The target is orotate phosphoribosyltransferase: MKNDLIALLKEQDIVRTSAVTLRNGKTATFYVDVKKAYGNPRLLNAIAKEMWKLIDKSVTCIAASGYGGIPLASALSAQYNVALTLVRDAVKDHGTKAVIDGYVPHSNDCIAIVDDVCTTGGSLRDTIQALEHTGAKVVGCCVVVKRGEAQLSAPLTHLLTPQDLF

The starting binder is a nanobody, numbered sequentially along its chain: DVQLQESGGGLVQAGGSLRLSCAASGSLSSFLNSGWWRQAPGKEREFVARIDRNGDTYLADSVKGRFTISIDSAENTLALQMNRLKPEDTAVYYCFAVLYGTYWGQGTQVTVSS

Predicted starting complex, target first:
């Protein structure tokens, strides 16, 4: 349950109280350090278990890009026996196609994208764009923490907002 | 490369039961997961059920408590037991399996009359 997850996060000191400047210029006195939770297998498994409840069961693979998403996608893949798709951003080099590794989706595939935090949705949009050329359908995105609104071509679900941690 | 063939479809009265089978050209135990989708006329394909290599099952909310998915390892077949059928279960049912790609069968028609 979500409350059980919040209790685990507090028990393991994942919630940090530090001044953080938000996008609107205001200061938040805390935030969840999602990557710190990855270092504890109990927390990583608990996060993956709660995320799996939100992920459309029609998916044939879980995709992620970057340091924040790949550990979650890997845990979901291993625990729930769904294929793992890794997206590496090559746009910085040449502005061309992203590199897709692991399970390579095709038109018969349905994809869920996972990540640790969504603020503006830029990382998720880049990953969606990289996967559109496969012909596969991105059926949704799921993040651990939603910190802002994002315009995405696929539905966005989340486990937590900063407010949930009070 | 992977060939899937459904069987067991047909016409049944509401409240009745059907058992669908799916034969695979490869060993079902080698797939990451396998399952069933369905498509009613004029609608998009809809997920029905999946079973993974650990034996864990996932069913769509619309069929929970009525449908059961299983693998018969000796016969190398995937089965969908459909009980308490409703007219809204009328669709073409497709077997699928995931290995190096996602493969689909040809489909079998299930018609539930009221």
């Amino acid at each position: 349950m979500k409350n059980d997850l919040i209790a685990l996060l507090k028990e393991q000191d994942i919630v940090r109280t530090s001044a953080v400047t938000l996008r609107n210029g205001k200061t938040a006195t805390f935030y969840v350090d999602v990557k710190k939770a990855y270092g504890n297998p109990r927390l990583l498994n608990a996060i993956a278990k709660e995320m799996w409840k939100l992920i459309d069961k029609s998916v044939t693979c879980i995709a992620a890009s970057g340091y924040g998403g790949i550990p979650l996608a890997s845990a979901l893949s291993a625990q729930y026996n769904v294929a793992l798709t890794l997206v590496r951003d090559a746009v910085k080099d040449h502005g061309t196609k992203a590199v897709i590794d692991g399970y390579v989706p095709h038109s018969n595939d349905c994809i869920a994208i996972v990540d640790d935090v969504c603020t503006t949705g830029g990382s998720l949009r880049d990953t969606i764009q990289a996967l559109e050329h496969t012909g596969a359908k991105v059926v949704g995105c799921c993040v651990v923490v939603k910190r802002g609104e994002a315009q995405l071509s696929a539905p966005l679900t989340h486990l937590l907002t900063p407010q949930d941690l009070f | 490369d992977v060939q899937l063939q459904e069987s067991g479809g047909g016409l049944v009265q509401a409240g009745g039961s059907l058992r669908l089978s799916c034969a695979a050209s490869g060993s079902l135990s080698s797939f990451l997961n396998s399952g069933w989708w369905r498509q009613a006329p004029g609608k998009e394909r809809e997920f029905v059920a999946r079973i993974d290599r650990n034996g864990d099952t996932y069913l769509a909310d619309s069929v929970k408590g009525r449908f059961t998915i299983s693998i018969d390892s000796a016969e190398n077949t995937l089965a969908l037991q459909m009980n308490r059928l409703k007219p809204e279960d009328t669709a073409v049912y497709y077997c699928f399996a995931v290995l190096y790609g996602t493969y689909w069968g040809q489909g079998t028609q299930v018609t539930v009359s009221s």

All structures and outcomes here come from computational predictions of the binding interface, not from measurement.

## Tyr58→His

How does Tyr58→His, in the binder's CDR2, affect binding?

Predicted binding suffers greatly, and the starting design remains the parent. Tyr58 rests against the target's Trp52 and Lys57, whereas the histidine variant has no reliable modelled pose. The smaller, more polar ring probably covers the indole and the lysine's carbon chain less well.

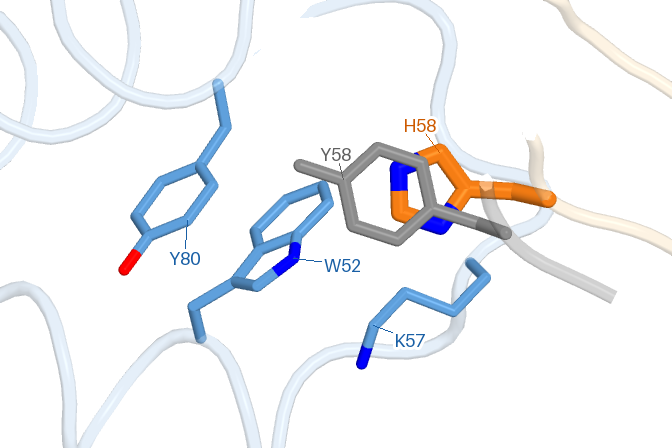
Tyr58→His beside target Trp52, Lys57 and Tyr80, with the old side chain gray, the new one orange and target residues blue. In every panel, a dashed line is a polar contact in that particular model; only those that persist from model to model count as bonds in the text.

## Asp52→Lys

How does Asp52→Lys, also in CDR2, alter the interaction?

The predicted interaction is sharply diminished. Asp52 sits against target Asn81, but with lysine the complex cannot be modelled with confidence. A long, positive side chain may fit poorly where a short acid lies beside the target's amide.

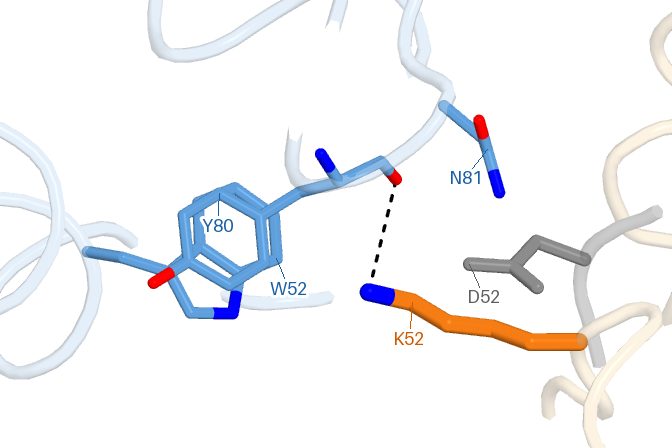
Asp52→Lys with target Trp52, Tyr80 and Asn81.

## Asn54→Asp and Leu99→Asn

Is pairing Asn54→Asp in CDR2 with Leu99→Asn in CDR3 a gain, a loss or neutral?

It is a predicted gain, and this variant becomes the parent. Asn54 only grazes target Gln79 and Asn81, while Asp54 hydrogen-bonds to Asn81, as suits a carboxylate near an amide. Position 99 brushes target Tyr103 both before and after. Elsewhere, the salt bridge from binder Glu44 to target Lys137 disappears. The new hydrogen bond may help, but neither mutation is tested alone.

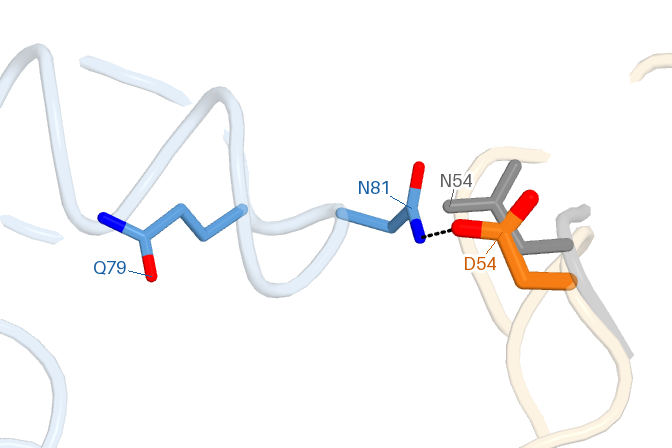
Asn54→Asp with target Gln79 and Asn81.

## Val98→Glu

Is Val98→Glu, in CDR3, beneficial, detrimental or neutral?

It is predicted to be strongly detrimental. Val98 nestles against target Thr60, and the glutamate variant finds no dependable pose. Replacing a compact hydrophobic group may force a charge into a spot where it sheds water without gaining a partner.

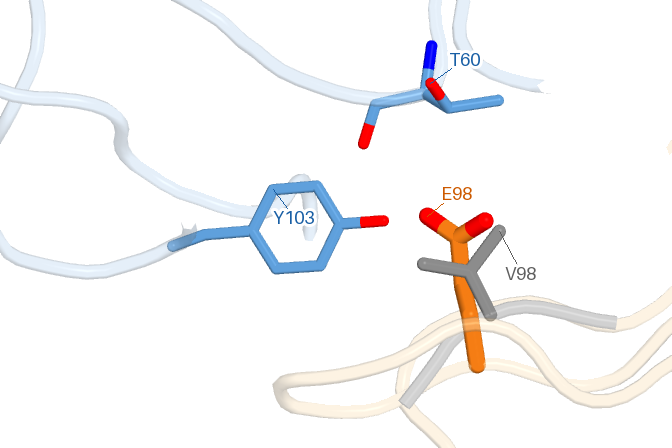
Val98→Glu with target Thr60 and Tyr103.

## Thr102→His

Does Thr102→His, in CDR3, raise affinity?

No, it reduces predicted affinity. Thr102 lies against target Thr60 and Asn108, hydrogen-bonding through its backbone to Tyr103 and Asn108 and through its side chain to Tyr103 and Asp109. Histidine touches Asn108 and Asp109 but keeps only the bond to Asp109. Binder Val98 also loses contact with Thr60, and binder Tyr58 loses a hydrogen bond to target Trp52, suggesting that the bulkier ring shifts the binder.

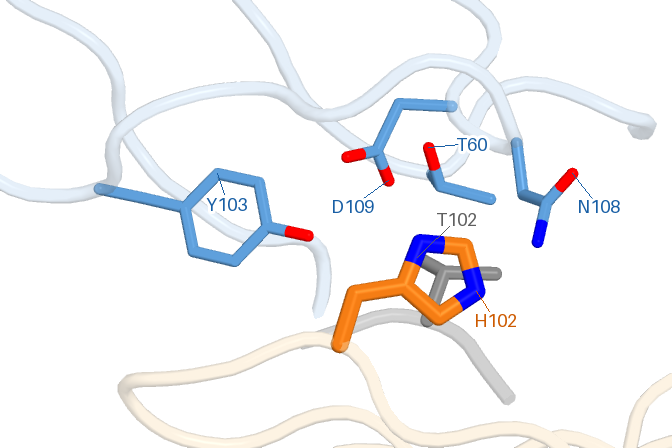
Thr102→His with target Thr60, Tyr103, Asn108 and Asp109.

## Asn33→Phe

What effect does Asn33→Phe, in CDR1, have on binding?

Predicted binding improves, making this the new parent. Asn33 hydrogen-bonds to the backbone of target Asn81. Phenylalanine gives up that bond and leans on target Thr60, while binder Arg50 gains packing against target Lys57. Nonpolar contact with the threonine appears to be worth more than the lost bond.

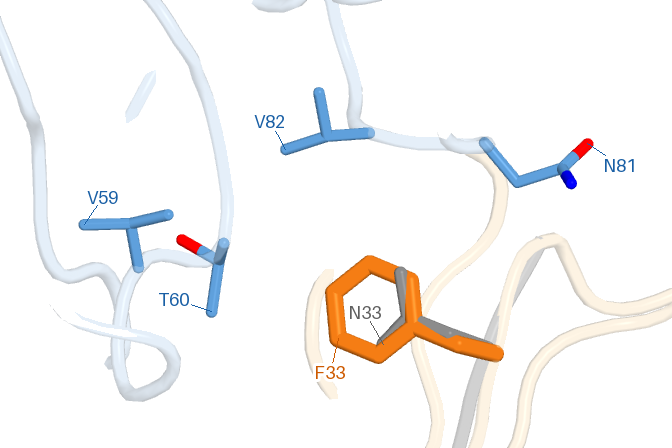
Asn33→Phe with target Val59, Thr60, Asn81 and Val82.

## Leu32→His and Asn99→Pro

What do Leu32→His in CDR1 and Asn99→Pro in CDR3 together do to the interaction?

They weaken it severely in the prediction. In the parent, Leu32 covers target Ala83 and Asn99 hardly reaches target Tyr103. The variant has no convincing pose. Histidine may spoil a hydrophobic contact, or proline may distort CDR3, and the two effects cannot be separated.

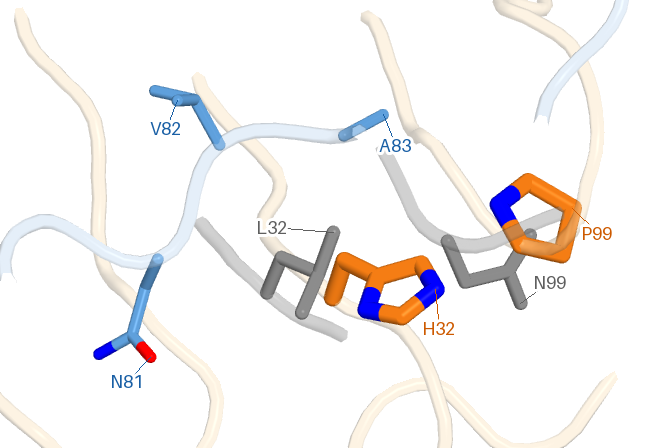
Leu32→His and Asn99→Pro, with target Asn81, Val82 and Ala83.

## Asp52→Lys and Arg53→Ser

Does combining Asp52→Lys and Arg53→Ser in CDR2 count as gain, loss or neutral?

It is a large predicted loss. Both parent residues press against target Asn81, and Asp52 now hydrogen-bonds to it as well. The variant cannot be placed reliably. Lys52 is already damaging alone in the starting design, so it may be enough to explain this result. Serine does not rescue it.

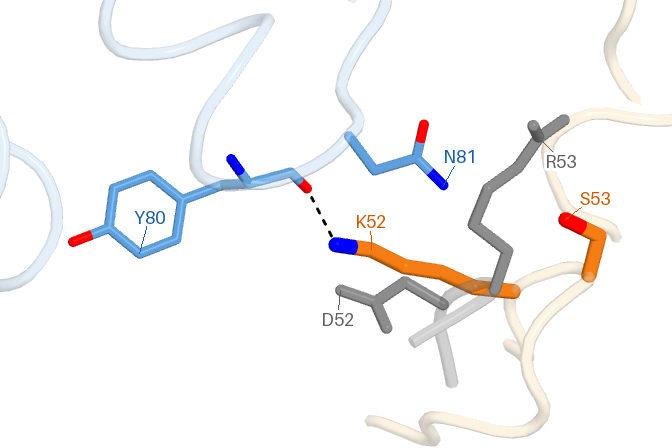
Asp52→Lys and Arg53→Ser with target Tyr80 and Asn81.

## Phe33→Glu and Asp52→Ile

Which describes Phe33→Glu with Asp52→Ile: beneficial, detrimental or neutral?

The pair is computed to be highly detrimental, with no trustworthy pose. Glutamate puts a charge where the phenyl ring meets target Thr60, and isoleucine cannot reproduce the aspartate's hydrogen bond to target Asn81. Either mismatch could be responsible.

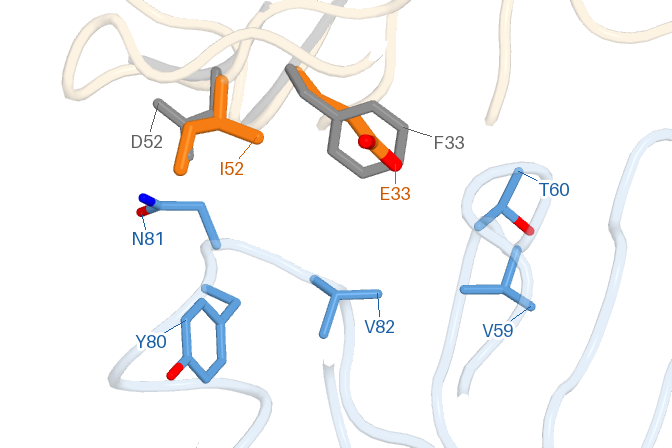
Phe33→Glu and Asp52→Ile, laid onto the parent's pose, with target Thr60, Tyr80 and Asn81.

## Asn99→Trp and Thr102→Tyr

Do Asn99→Trp and Thr102→Tyr together increase affinity?

No, predicted affinity falls steeply. Asn99 only skims target Tyr103, but Thr102 hydrogen-bonds with target Tyr103, Asn108 and Asp109. With both aromatic residues in CDR3, the pose becomes uncertain. Crowding at 102 would agree with the histidine result, though tryptophan may contribute too.

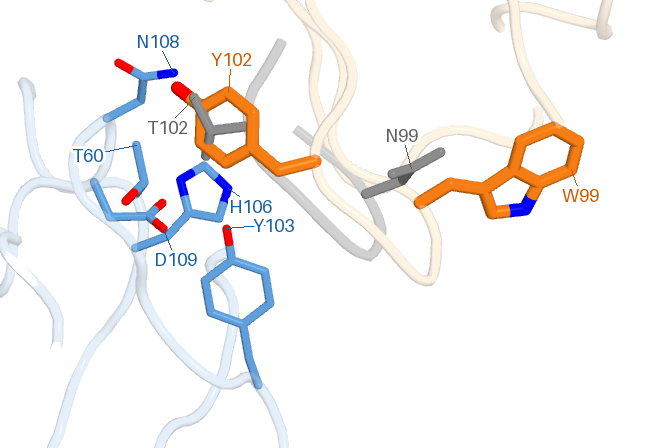
Asn99→Trp and Thr102→Tyr with target Tyr103, Asn108 and Asp109.

## Arg50→Asn

How does binding respond to Arg50→Asn, in CDR2?

Predicted binding suffers badly. Arg50 lies along target Trp52 and Lys57 and hydrogen-bonds to the backbone of Lys57 and Val59. The asparagine variant yields no credible pose. Asparagine can donate hydrogen bonds, but it is probably too short to reach those carbonyls.

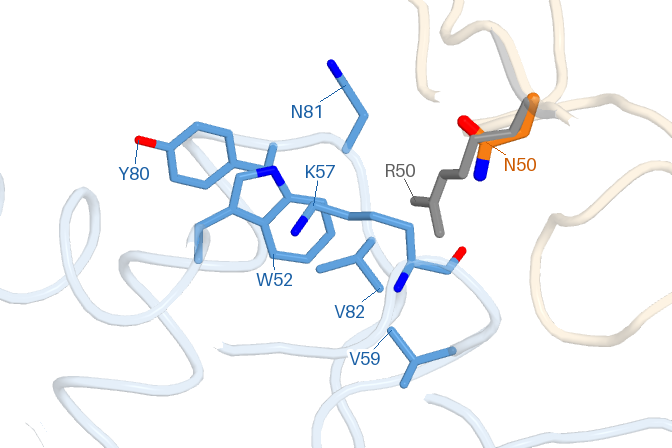
Arg50→Asn, laid onto the parent's pose, with target Trp52, Lys57 and Val59.

## Phe33→Gln and Asp54→Pro

How do Phe33→Gln and Asp54→Pro change the interaction?

The modelled interaction is greatly diminished, and no pose is well supported. Glutamine removes the ring that rests on target Thr60. Proline removes the group that hydrogen-bonds to target Asn81, and it also constrains the CDR2 backbone. Their separate costs are unknown.

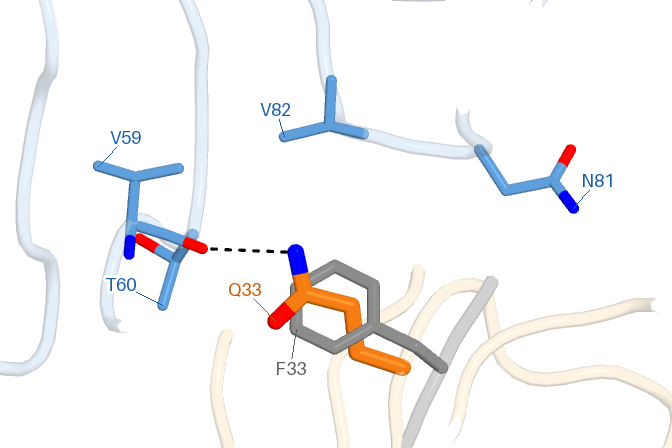
Phe33→Gln with target Val59, Thr60, Asn81 and Val82.

## Arg50→Asp

Is Arg50→Asp a gain, a loss or neutral for binding?

It is a heavy predicted loss, again without a reliable pose. Aspartate is short and negative, and cannot donate arginine's hydrogen bonds to the backbone of target Lys57 and Val59. Since neutral asparagine also fares badly, the likely need is for reach and donor groups together.

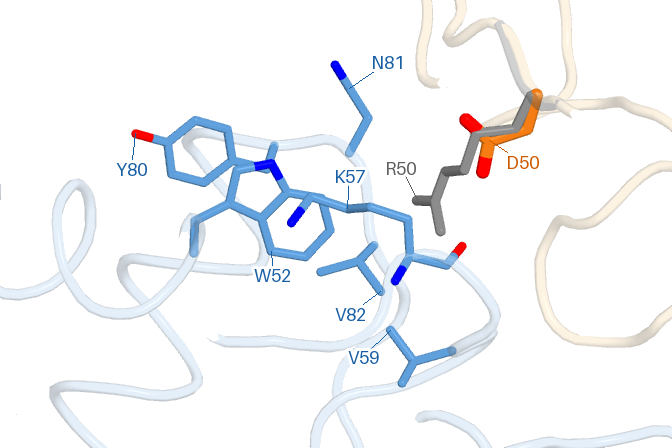
Arg50→Asp, laid onto the parent's pose, with target Trp52, Lys57 and Val59.

## Thr102→Ser

Would you call Thr102→Ser beneficial, detrimental or neutral?

It is predicted to be beneficial, and the variant becomes the parent. Serine keeps the backbone hydrogen bond to target Tyr103 and the side-chain bond to Asp109, but gives up the Asn108 contacts and the side-chain bond to Tyr103. Meanwhile, binder Val98 gains contact with Tyr103. Dropping the methyl group may let CDR3 settle more comfortably, consistent with the poorer results for larger residues here.

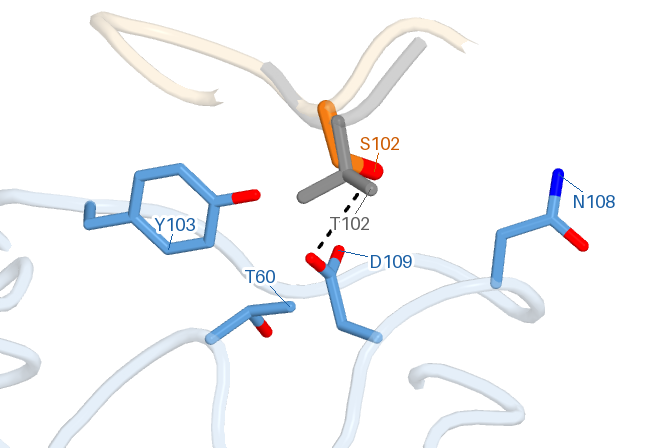
Thr102→Ser with target Thr60, Tyr103, Asn108 and Asp109.

## Phe33→Tyr

Is Phe33→Tyr a gain-of-affinity mutation?

No, predicted affinity drops sharply. Tyrosine still lies against target Thr60, and it adds a hydrogen bond to that residue's backbone and a contact with Asn81. Binder Arg50, however, loses its packing against target Lys57. These changes do not readily explain so large a drop, although accommodating the hydroxyl may strain the fit.

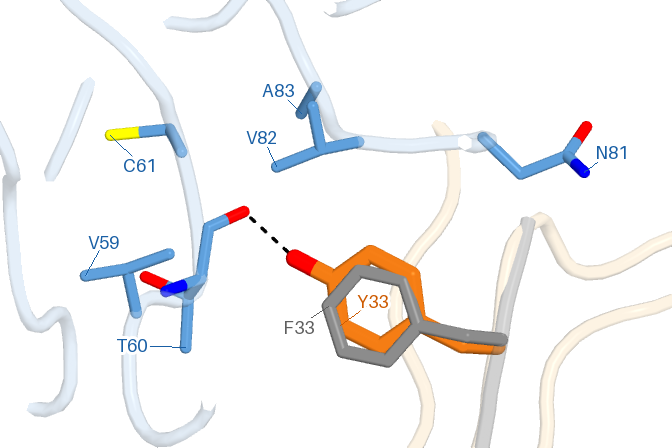
Phe33→Tyr with target Val59, Thr60, Asn81 and Val82.

## Tyr100→Trp

What does Tyr100→Trp, in CDR3, do to binding?

Predicted binding is essentially unaltered, and the parent is retained. Either ring makes only glancing contact with target Tyr103, so the larger one seems to have little to engage.

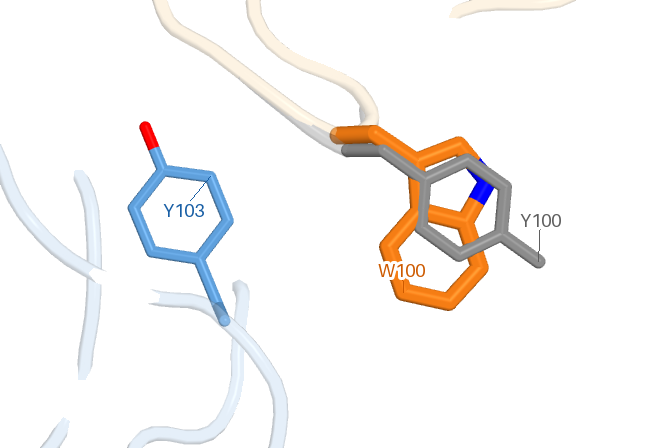
Tyr100→Trp with target Tyr103.

## The resulting design

The best design carries Asn33→Phe, Asn54→Asp, Leu99→Asn and Thr102→Ser. It has a confidently modelled interface and is predicted to bind far better than the start.

Its sequence is: DVQLQESGGGLVQAGGSLRLSCAASGSLSSFLFSGWWRQAPGKEREFVARIDRDGDTYLADSVKGRFTISIDSAENTLALQMNRLKPEDTAVYYCFAVNYGSYWGQGTQVTVSS

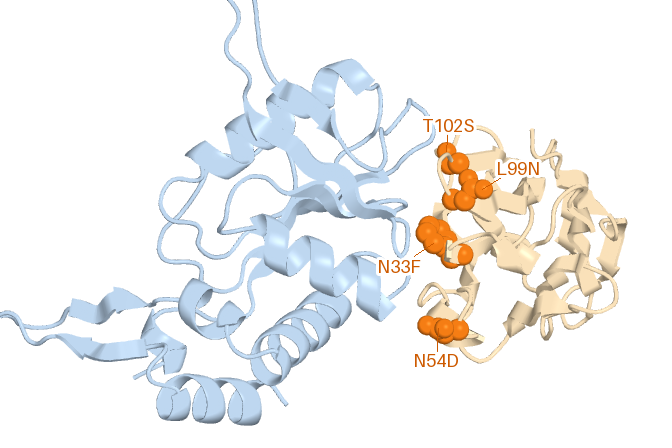
The final complex, with the target pale blue, the binder pale orange and side chains that differ from the start as orange spheres.

## What the target wants

The predictions favor a long hydrogen-bond donor, arginine, at binder position 50 to reach the backbone of target Lys57 and Val59, with Tyr58 against target Trp52 and Lys57. Around target Thr60 they favor nonpolar side chains, Phe33 and Val98. Target Asn81 suits the short acids Asp52 and Asp54, with Arg53 alongside, while target Tyr103 and Asp109 suit a small hydroxyl residue at 102, preferably serine.

Other contacts support the modelled interface, though none is tested alone. Binder Leu32 meets target Ala83. From the framework, Trp37 meets target Ser58 and Cys110, Phe47 meets Lys57 and Ser58, Trp104 meets Asn108, and Glu44 again forms its salt bridge with Lys137.

The predictions argue against short residues at 50, lysine at 52, histidine at 58, glutamate at 98 and bulky rings at 102. They also disfavor tyrosine at 33, despite its added hydrogen bond.